# A nanobody interface with RecF

Target, the DNA replication and repair protein RecF of Pseudoalteromonas atlantica: MKLDSVQIRNLRNLQHVTFKPSHGVNFILGINGSGKSSILEAIHYLGFGRSFRTSKHKNVIQNEQESFTVFCECLEDSTTQRLGLSRSINDTVSVSINGIKGNKVSDLVSLLPVQIFTPQSSDILLGAPKLRRKYIDWCLFHVEHSFLTCSNAYSRLLKHNNALCRKQQVGYANPQRVYWTDLLAQYGSELTEFRNAMMTRLIPLITSNLAQFLPEFCVEISYYRGWEKGLELNEALTKSADRDYKNGYISVGPHKADVRFKISGKPAQEVLSRGQLRMLVAALQLATTQCLMSYTQKTCIFLLDDVGAELDAAKREVFIDRLLESNTQLFVTAIEEHQLEFIDKYQNKKMFHVEHGQVREES

Starting nanobody (VHH): EVQLVESGGGLVQPGRSLTLSCAASGFTFNEYDYTWYRQAPGKQRELVAFISGDSTLDADSVKGRFTISRDNAKNSIYLQMNSLRPEDTALYYCAASTEDYWTGEESTDYWGQGTQVTVSS

Predicted structure:
Amino acid sequence: MKLDSVQIRNLRNLQHVTFKPSHGVNFILGINGSGKSSILEAIHYLGFGRSFRTSKHKNVIQNEQESFTVFCECLEDSTTQRLGLSRSINDTVSVSINGIKGNKVSDLVSLLPVQIFTPQSSDILLGAPKLRRKYIDWCLFHVEHSFLTCSNAYSRLLKHNNALCRKQQVGYANPQRVYWTDLLAQYGSELTEFRNAMMTRLIPLITSNLAQFLPEFCVEISYYRGWEKGLELNEALTKSADRDYKNGYISVGPHKADVRFKISGKPAQEVLSRGQLRMLVAALQLATTQCLMSYTQKTCIFLLDDVGAELDAAKREVFIDRLLESNTQLFVTAIEEHQLEFIDKYQNKKMFHVEHGQVREES
Amino acid sequence: EVQLVESGGGLVQPGRSLTLSCAASGFTFNEYDYTWYRQAPGKQRELVAFISGDSTLDADSVKGRFTISRDNAKNSIYLQMNSLRPEDTALYYCAASTEDYWTGEESTDYWGQGTQVTVSS
């Protein structure tokens, strides 16, 4: 789905903002502190149920307000969809789909595939393995209809099995431990099969994109599933059981998985400069966008925050061109108009100016 | 404010059936996954059944006898308990957890106060 209109209320300095984006590329100009990143944050909230700028929802709500609201209208097959999310100071979340409340955040997120590229996006490479698992899982969530149910079941079983480990650590044995561990292995193996299949799809796309963004490097990409090669997961869980009971947690499985990037046998983050790491991230996110379009024909909404600081002019243009080729609706922020000198070639575009939390479309 | 209120407990004879209910209020019902737990006197709390979307998990001790379900229109979760045994005697309570895998927030469990089930002749 592509956004036809966006309405934002009480989000940071955005008291009441309404605008109608292009289905192509939308350029959002403003000085730091004007509200341009807050517009991206609003759209991101629709696609993730959370902010990319803060984990604390209170920091997103405008001062002296009780909640924020983001509402949009989307076109899908000639039918207008009306989607809304509101979050309050007391941490109450409300999701509305076509006027019907009481929906899951996952119901909303599944309708609006959103990705974001920010100055912090290098954390995919520099951060904990959880961020690289979320990278794969974003694709799986939108491509594989059974993924969410499987991942939620695994997460609950993991929490339960960790609690059993802690009880055994203090001498309490549960007679059903084998049953619960076997269920964990069953769902963990299924989750791993999903991720292996997805990595098989993504690696060729990432490799092709790296030829454009980092032609001077050969980046080796591999997936660590979270346990020893050559074992089934139930065998690995059995092998680690004594250690897990002693430590009070399950130490093997897809919750320990990682995606590894190496150059000449060394971690890529130890070889690449900050600018080169940004190019690797761009290649990764283009790959997930290409994968989404290839397997689902769905529109991705792609948010580029502060493009002038993150990419040189030639790389910006290539990245935007490749995203548009992948059926993407783009929202690009910049401080200065000269950072966007290439935009005249795009016919399906709009320019917006943001000042003091107000949005104006350039005619 | 989040509230979970269990009901439907009581004294029942072995082999009989009982339906527990858990009414949820003060939050978006469909956002959460739900678990029934039980705790017998002097024993540790144990998981009985879990529901997320259409997916359910059951403890081995109750498999084939207990069924968890949800009614989104009534903001309620149920535990149908059939072929009750004396060892099923416990305080039964429901818990709600956020769907944390995709939202990026840590799971927060909210707990009801429980309803007593006593199975004896």

The site on RecF is largely helical. It includes a polar stretch bearing N152, S155, R156 and K159, a hydrophobic group comprising F48, V109, W138 and F141, and another comprising L157, Y179, W180 and Y187. Numbering is sequential along each chain and follows no antibody scheme.

All structures and outcomes here are computed, so experiments might show different effects. Each mutant is made from and compared with the parent sequence, meaning the best design up to that point. Replacements are always in the nanobody.

## The CDR loops across the site

The first mutant combines N30E in CDR1 with S55E and D58H in CDR2, and it underperforms in silico. In the parent sequence, N30 hydrogen-bonds to the backbone of RecF G102, S55 rests against RecF T149, and the backbone of D58 bonds to RecF Y179. The mutant cannot be placed reliably on the target, so its contacts offer no explanation.

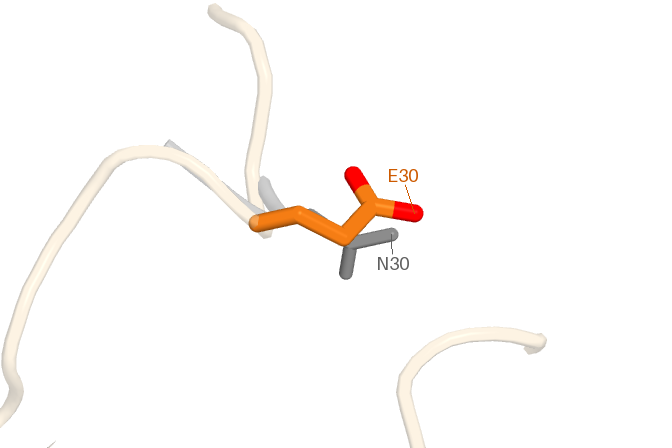
N30E, with the old binder overlaid on the new pose, the old side chain gray and the new one orange; target residues, blue elsewhere, are too distant to be drawn. The close-ups each come from a single predicted structure, whose polar contacts are dashed; the discussion ignores those that don't recur across predictions.

Pairing F50E in CDR2 with Y101L in CDR3 is predicted to be deleterious. Both replacements remove aromatic rings: F50 lies against RecF R156, and Y101 touches and hydrogen-bonds to RecF D137. No dependable pose emerges, and either change could be responsible. The starting design remains the parent sequence.

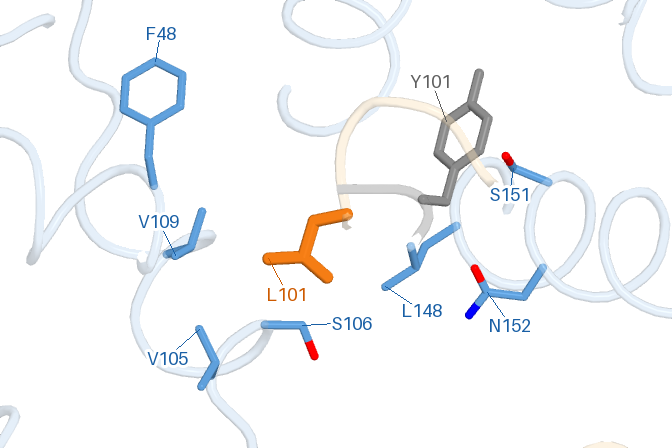
Y101L among RecF F48, V105, S106, V109 and L148.

With D58Y, E99I and W102F, computed binding goes up. Y58 keeps the bond to RecF Y179, which uses the nanobody's backbone. I99 gives up glutamate's hydrogen bonds to RecF S106 and N152 and leans against N152 instead. F102 loses tryptophan's contact with RecF V109 and its backbone bond to R50, but keeps F141 and reaches F48 and W138. Nearby, nanobody D100 gains a salt bridge to RecF R50.

The smaller ring may fit this aromatic cluster better, although no replacement is tested alone. All three enter the parent sequence.

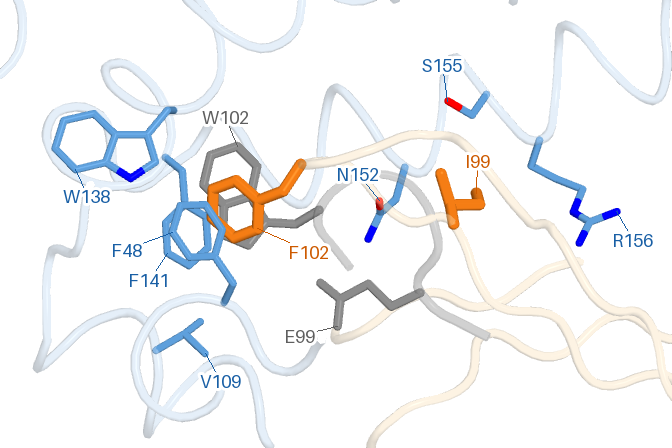
W102F and E99I with RecF F48, W138, F141 and N152.

The combination of L57Q, I99E and F102W is strongly disfavored by the calculation. It restores the starting residues at 99 and 102 and puts a polar amide where L57 meets RecF L157 and Y187. Loss of nonpolar contact is a plausible cause, but the pose is too uncertain to show it. The parent sequence is retained.

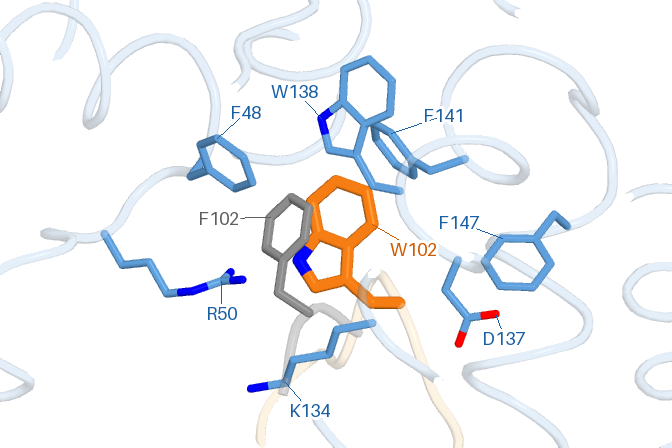
F102W, with the old binder overlaid on the new pose, near RecF F48, K134, W138 and F141.

Computed binding falls sharply for Y58V, E105D and E106T together. In the parent sequence, Y58 bonds through its backbone to RecF Y179, E105 only grazes RecF K130, and E106 has no consistent partner. These modest contacts do not explain so large a loss, and the mutant has no reliable pose. It is set aside.

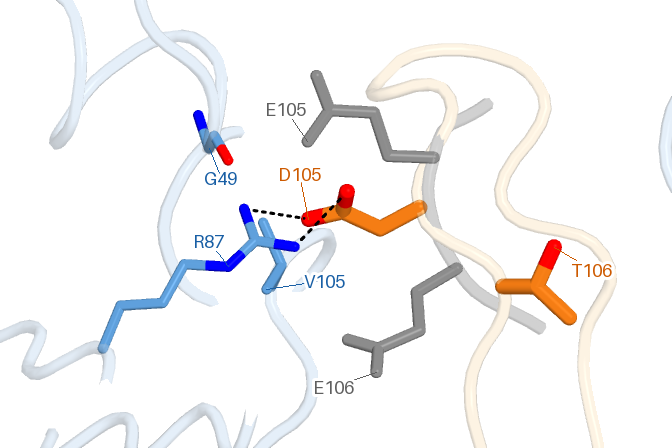
E105D and E106T, with the old binder overlaid on the new pose, near RecF G49, R87 and V105.

L57R alone is predicted to weaken binding greatly. The leucine contacts RecF L157 and Y187, whereas the arginine mutant cannot be positioned with confidence. A long, charged side chain probably suits this hydrophobic surface poorly, a reading consistent with the mutant containing L57Q. Leucine stays.

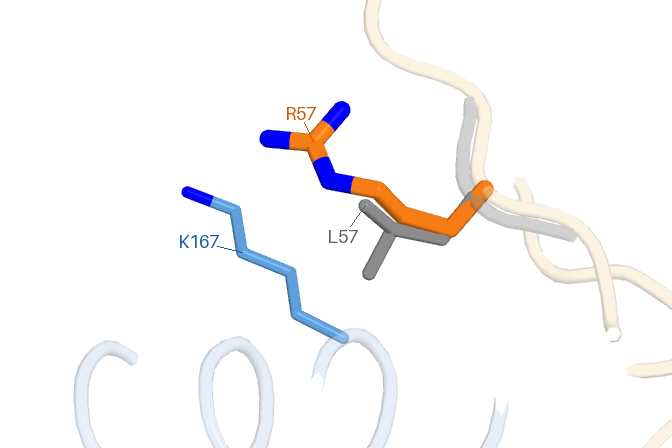
L57R, with the old binder overlaid on the new pose, near RecF K167.

The mutant carrying S52Y, S97E and E106V outperforms the parent sequence in silico by a wide margin. Where S52 only brushes the target, Y52 lies across RecF T149, N152 and A153. E97 turns a hydrogen bond with RecF R156 into a salt bridge. V106 replaces an unengaged glutamate, settling against RecF S155, R156 and K159 and bonding to K159 through its own backbone.

The pose also shifts. Nanobody T28 and N30 lose hydrogen bonds to the target backbone, while D33 gains a salt bridge to RecF K104 and Y101 bonds to the backbone of RecF F48. Fuller coverage of the helix around R156 probably contributes, though this mutant cannot apportion the credit. All three replacements are carried forward.

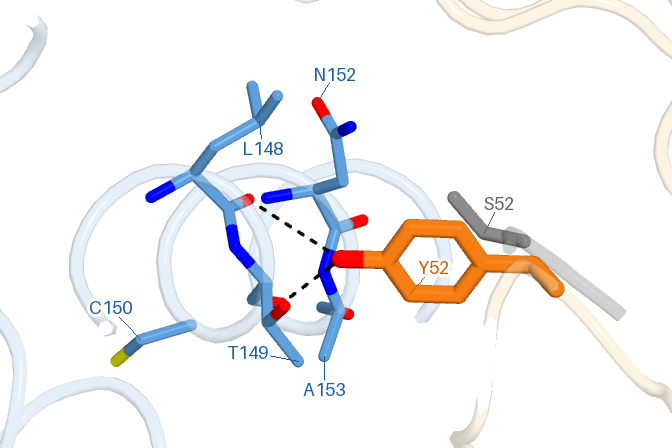
S52Y beside RecF T149, N152 and A153.

## CDR3 position 101 and the surface around RecF F48

Y101F is predicted to be neutral. The tyrosine contacts RecF F48, V105, S106, V109 and F141 and hydrogen-bonds to the F48 backbone. Phenylalanine lacks the hydroxyl and loses that bond, yet still meets F48, V109 and F141, suggesting that the ring supplies most of the benefit. The parent sequence keeps Y101.

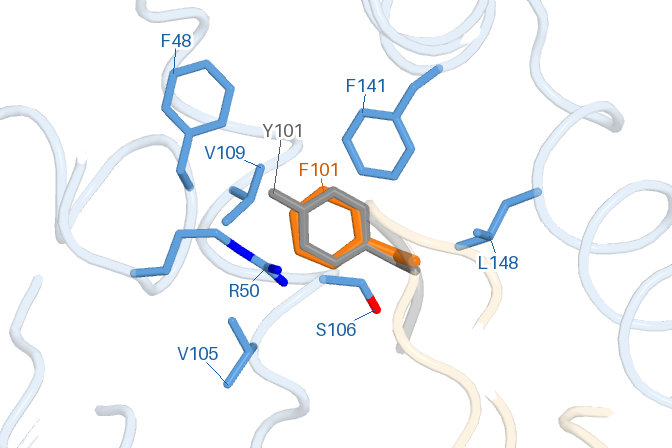
Y101F with RecF F48, V105, S106, V109 and F141.

Computed binding goes down with Y101I. Isoleucine touches RecF S106, F141 and L148 but loses F48 and V109, along with the hydrogen bond. Hydrophobicity alone appears insufficient, since this shorter, branched side chain does not span the surface covered by a ring. The replacement is not kept.

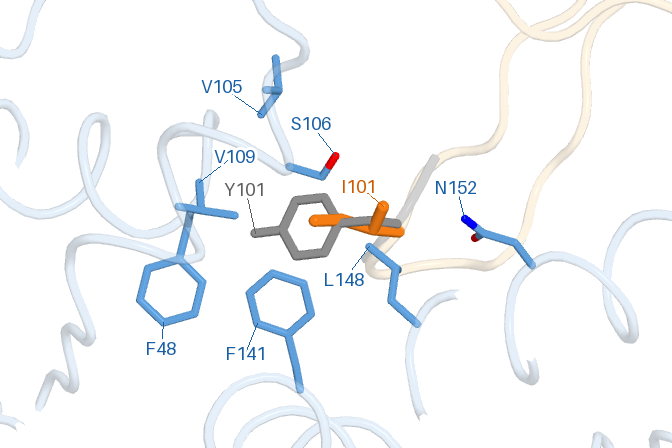
Y101I with RecF F48, S106, V109, F141 and L148.

Y101D is predicted to be highly deleterious. Aspartate contacts only RecF S106 and L148, leaving F48, V109 and F141. It probably pays twice, by losing the ring's packing and by bringing a charge into largely nonpolar surroundings. The parent sequence is unchanged.

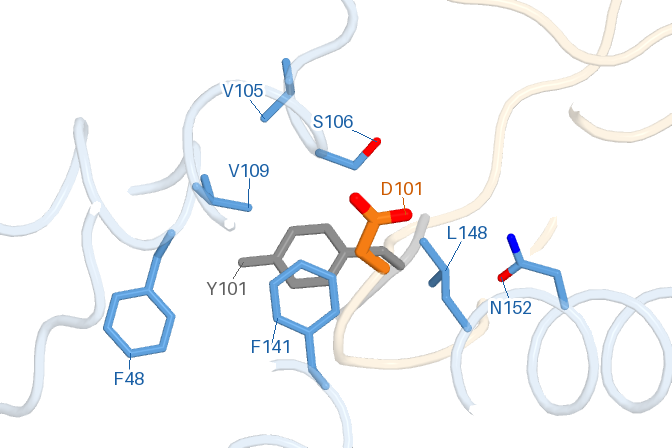
Y101D with RecF F48, S106, V109, F141 and L148.

The calculation favors Y101W. Like tyrosine, tryptophan contacts RecF F48, S106, V109 and F141 and hydrogen-bonds to the F48 backbone. Further along the loop, nanobody T103 gains contact with RecF K134, and the backbone of G104 bonds to RecF S155. The indole combines a broader aromatic face with a hydrogen-bond donor, which may fill the site better and help seat the loop. W101 joins the parent sequence.

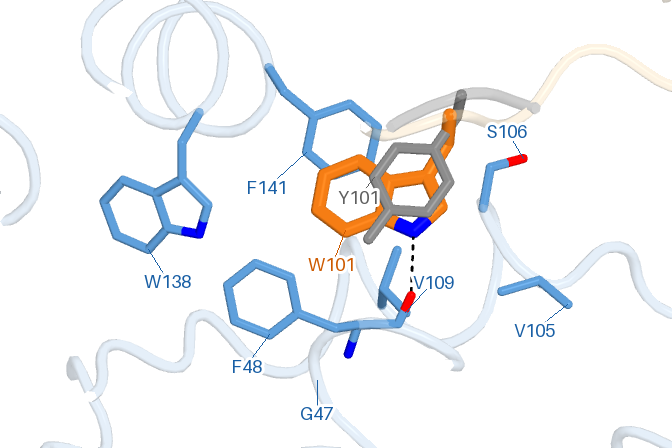
Y101W with RecF F48, S106, V109, W138 and F141.

## CDR1 and the CDR3 contacts around RecF S155

Together, E31N, I99N and G104T underperform badly in silico. E31 only skims the target, whereas N31 bonds to the backbone of RecF V105. N99 keeps isoleucine's contact with RecF N152 and adds a hydrogen bond, and T104 preserves the backbone bond to RecF S155. Elsewhere, nanobody D33 loses its salt bridge to RecF K104, and E46 its bond to RecF Q176.

The new polar contacts may not repay those losses and the cost of shedding water, but the three effects cannot be separated. None is carried forward.

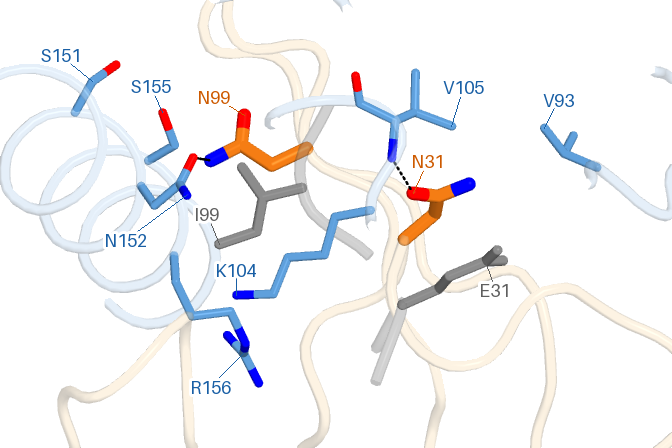
E31N and I99N with RecF V93, K104, V105 and N152.

V106E is predicted to weaken binding severely. Glutamate forms salt bridges with RecF R156 and K159 but gives up valine's contact with S155 and its backbone bond to K159. Nanobody Y37 also loses its hydrogen bond to R156. Despite the complementary charges, a compact nonpolar residue seems to fit better, perhaps against the aliphatic parts of these basic side chains. This single reversion isolates the value of V106, which is retained.

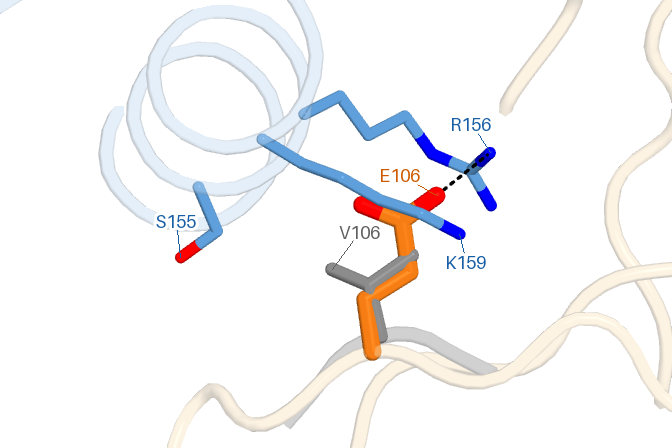
V106E beside RecF S155, R156 and K159.

G104N leaves computed binding about the same. Glycine's backbone bond to RecF S155 gives way to a hydrogen bond from asparagine to RecF S151, apparently an even exchange. The parent sequence keeps G104.

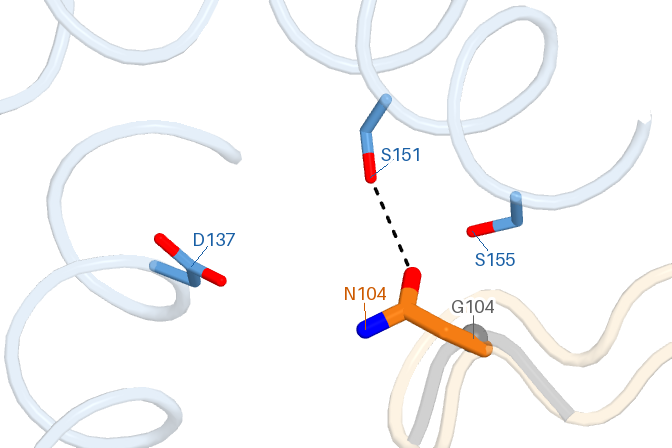
G104N near RecF D137, S151 and S155.

## The whole interface

The best design overall carries S52Y, D58Y, S97E, E99I, Y101W, W102F and E106V. It far outperforms the starting nanobody in silico, and its interface is modelled with confidence.

Its sequence: EVQLVESGGGLVQPGRSLTLSCAASGFTFNEYDYTWYRQAPGKQRELVAFIYGDSTLYADSVKGRFTISRDNAKNSIYLQMNSLRPEDTALYYCAAETIDWFTGEVSTDYWGQGTQVTVSS

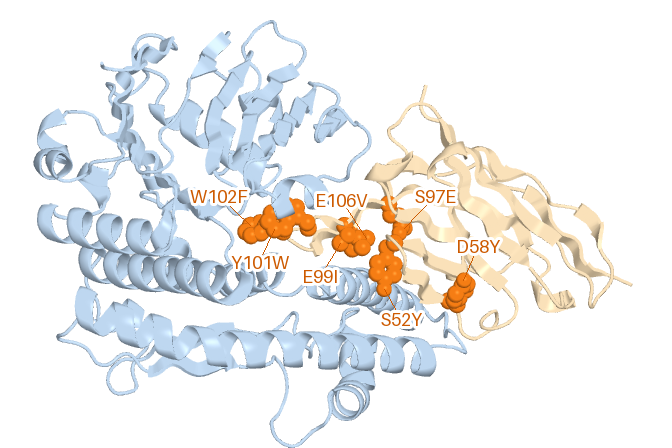
The whole final complex, with RecF pale blue, the nanobody pale orange and side chains that differ from the start as orange spheres.

Against RecF, the predictions favor a binder that covers both hydrophobic groups and fits closely along the R156 helix. The clearest preferences are an aromatic residue at 101, ideally tryptophan, facing RecF F48, V109 and F141; leucine at 57 against RecF L157 and Y187; and valine at 106 against RecF S155, R156 and K159.

Other choices are supported only in combination: aromatic Y52 and nonpolar I99 beside RecF N152, acidic E97 paired with RecF R156, and F102 against RecF F48 and W138. Framework residues, including Y37, L47, D60 and S61, extend the modelled interface, while position 104 tolerates glycine or asparagine.

The predictions disfavor arginine at 57, isoleucine or aspartate at 101, and glutamate at 106. On this surface, an added salt bridge or hydrogen bond does not reliably make up for lost packing.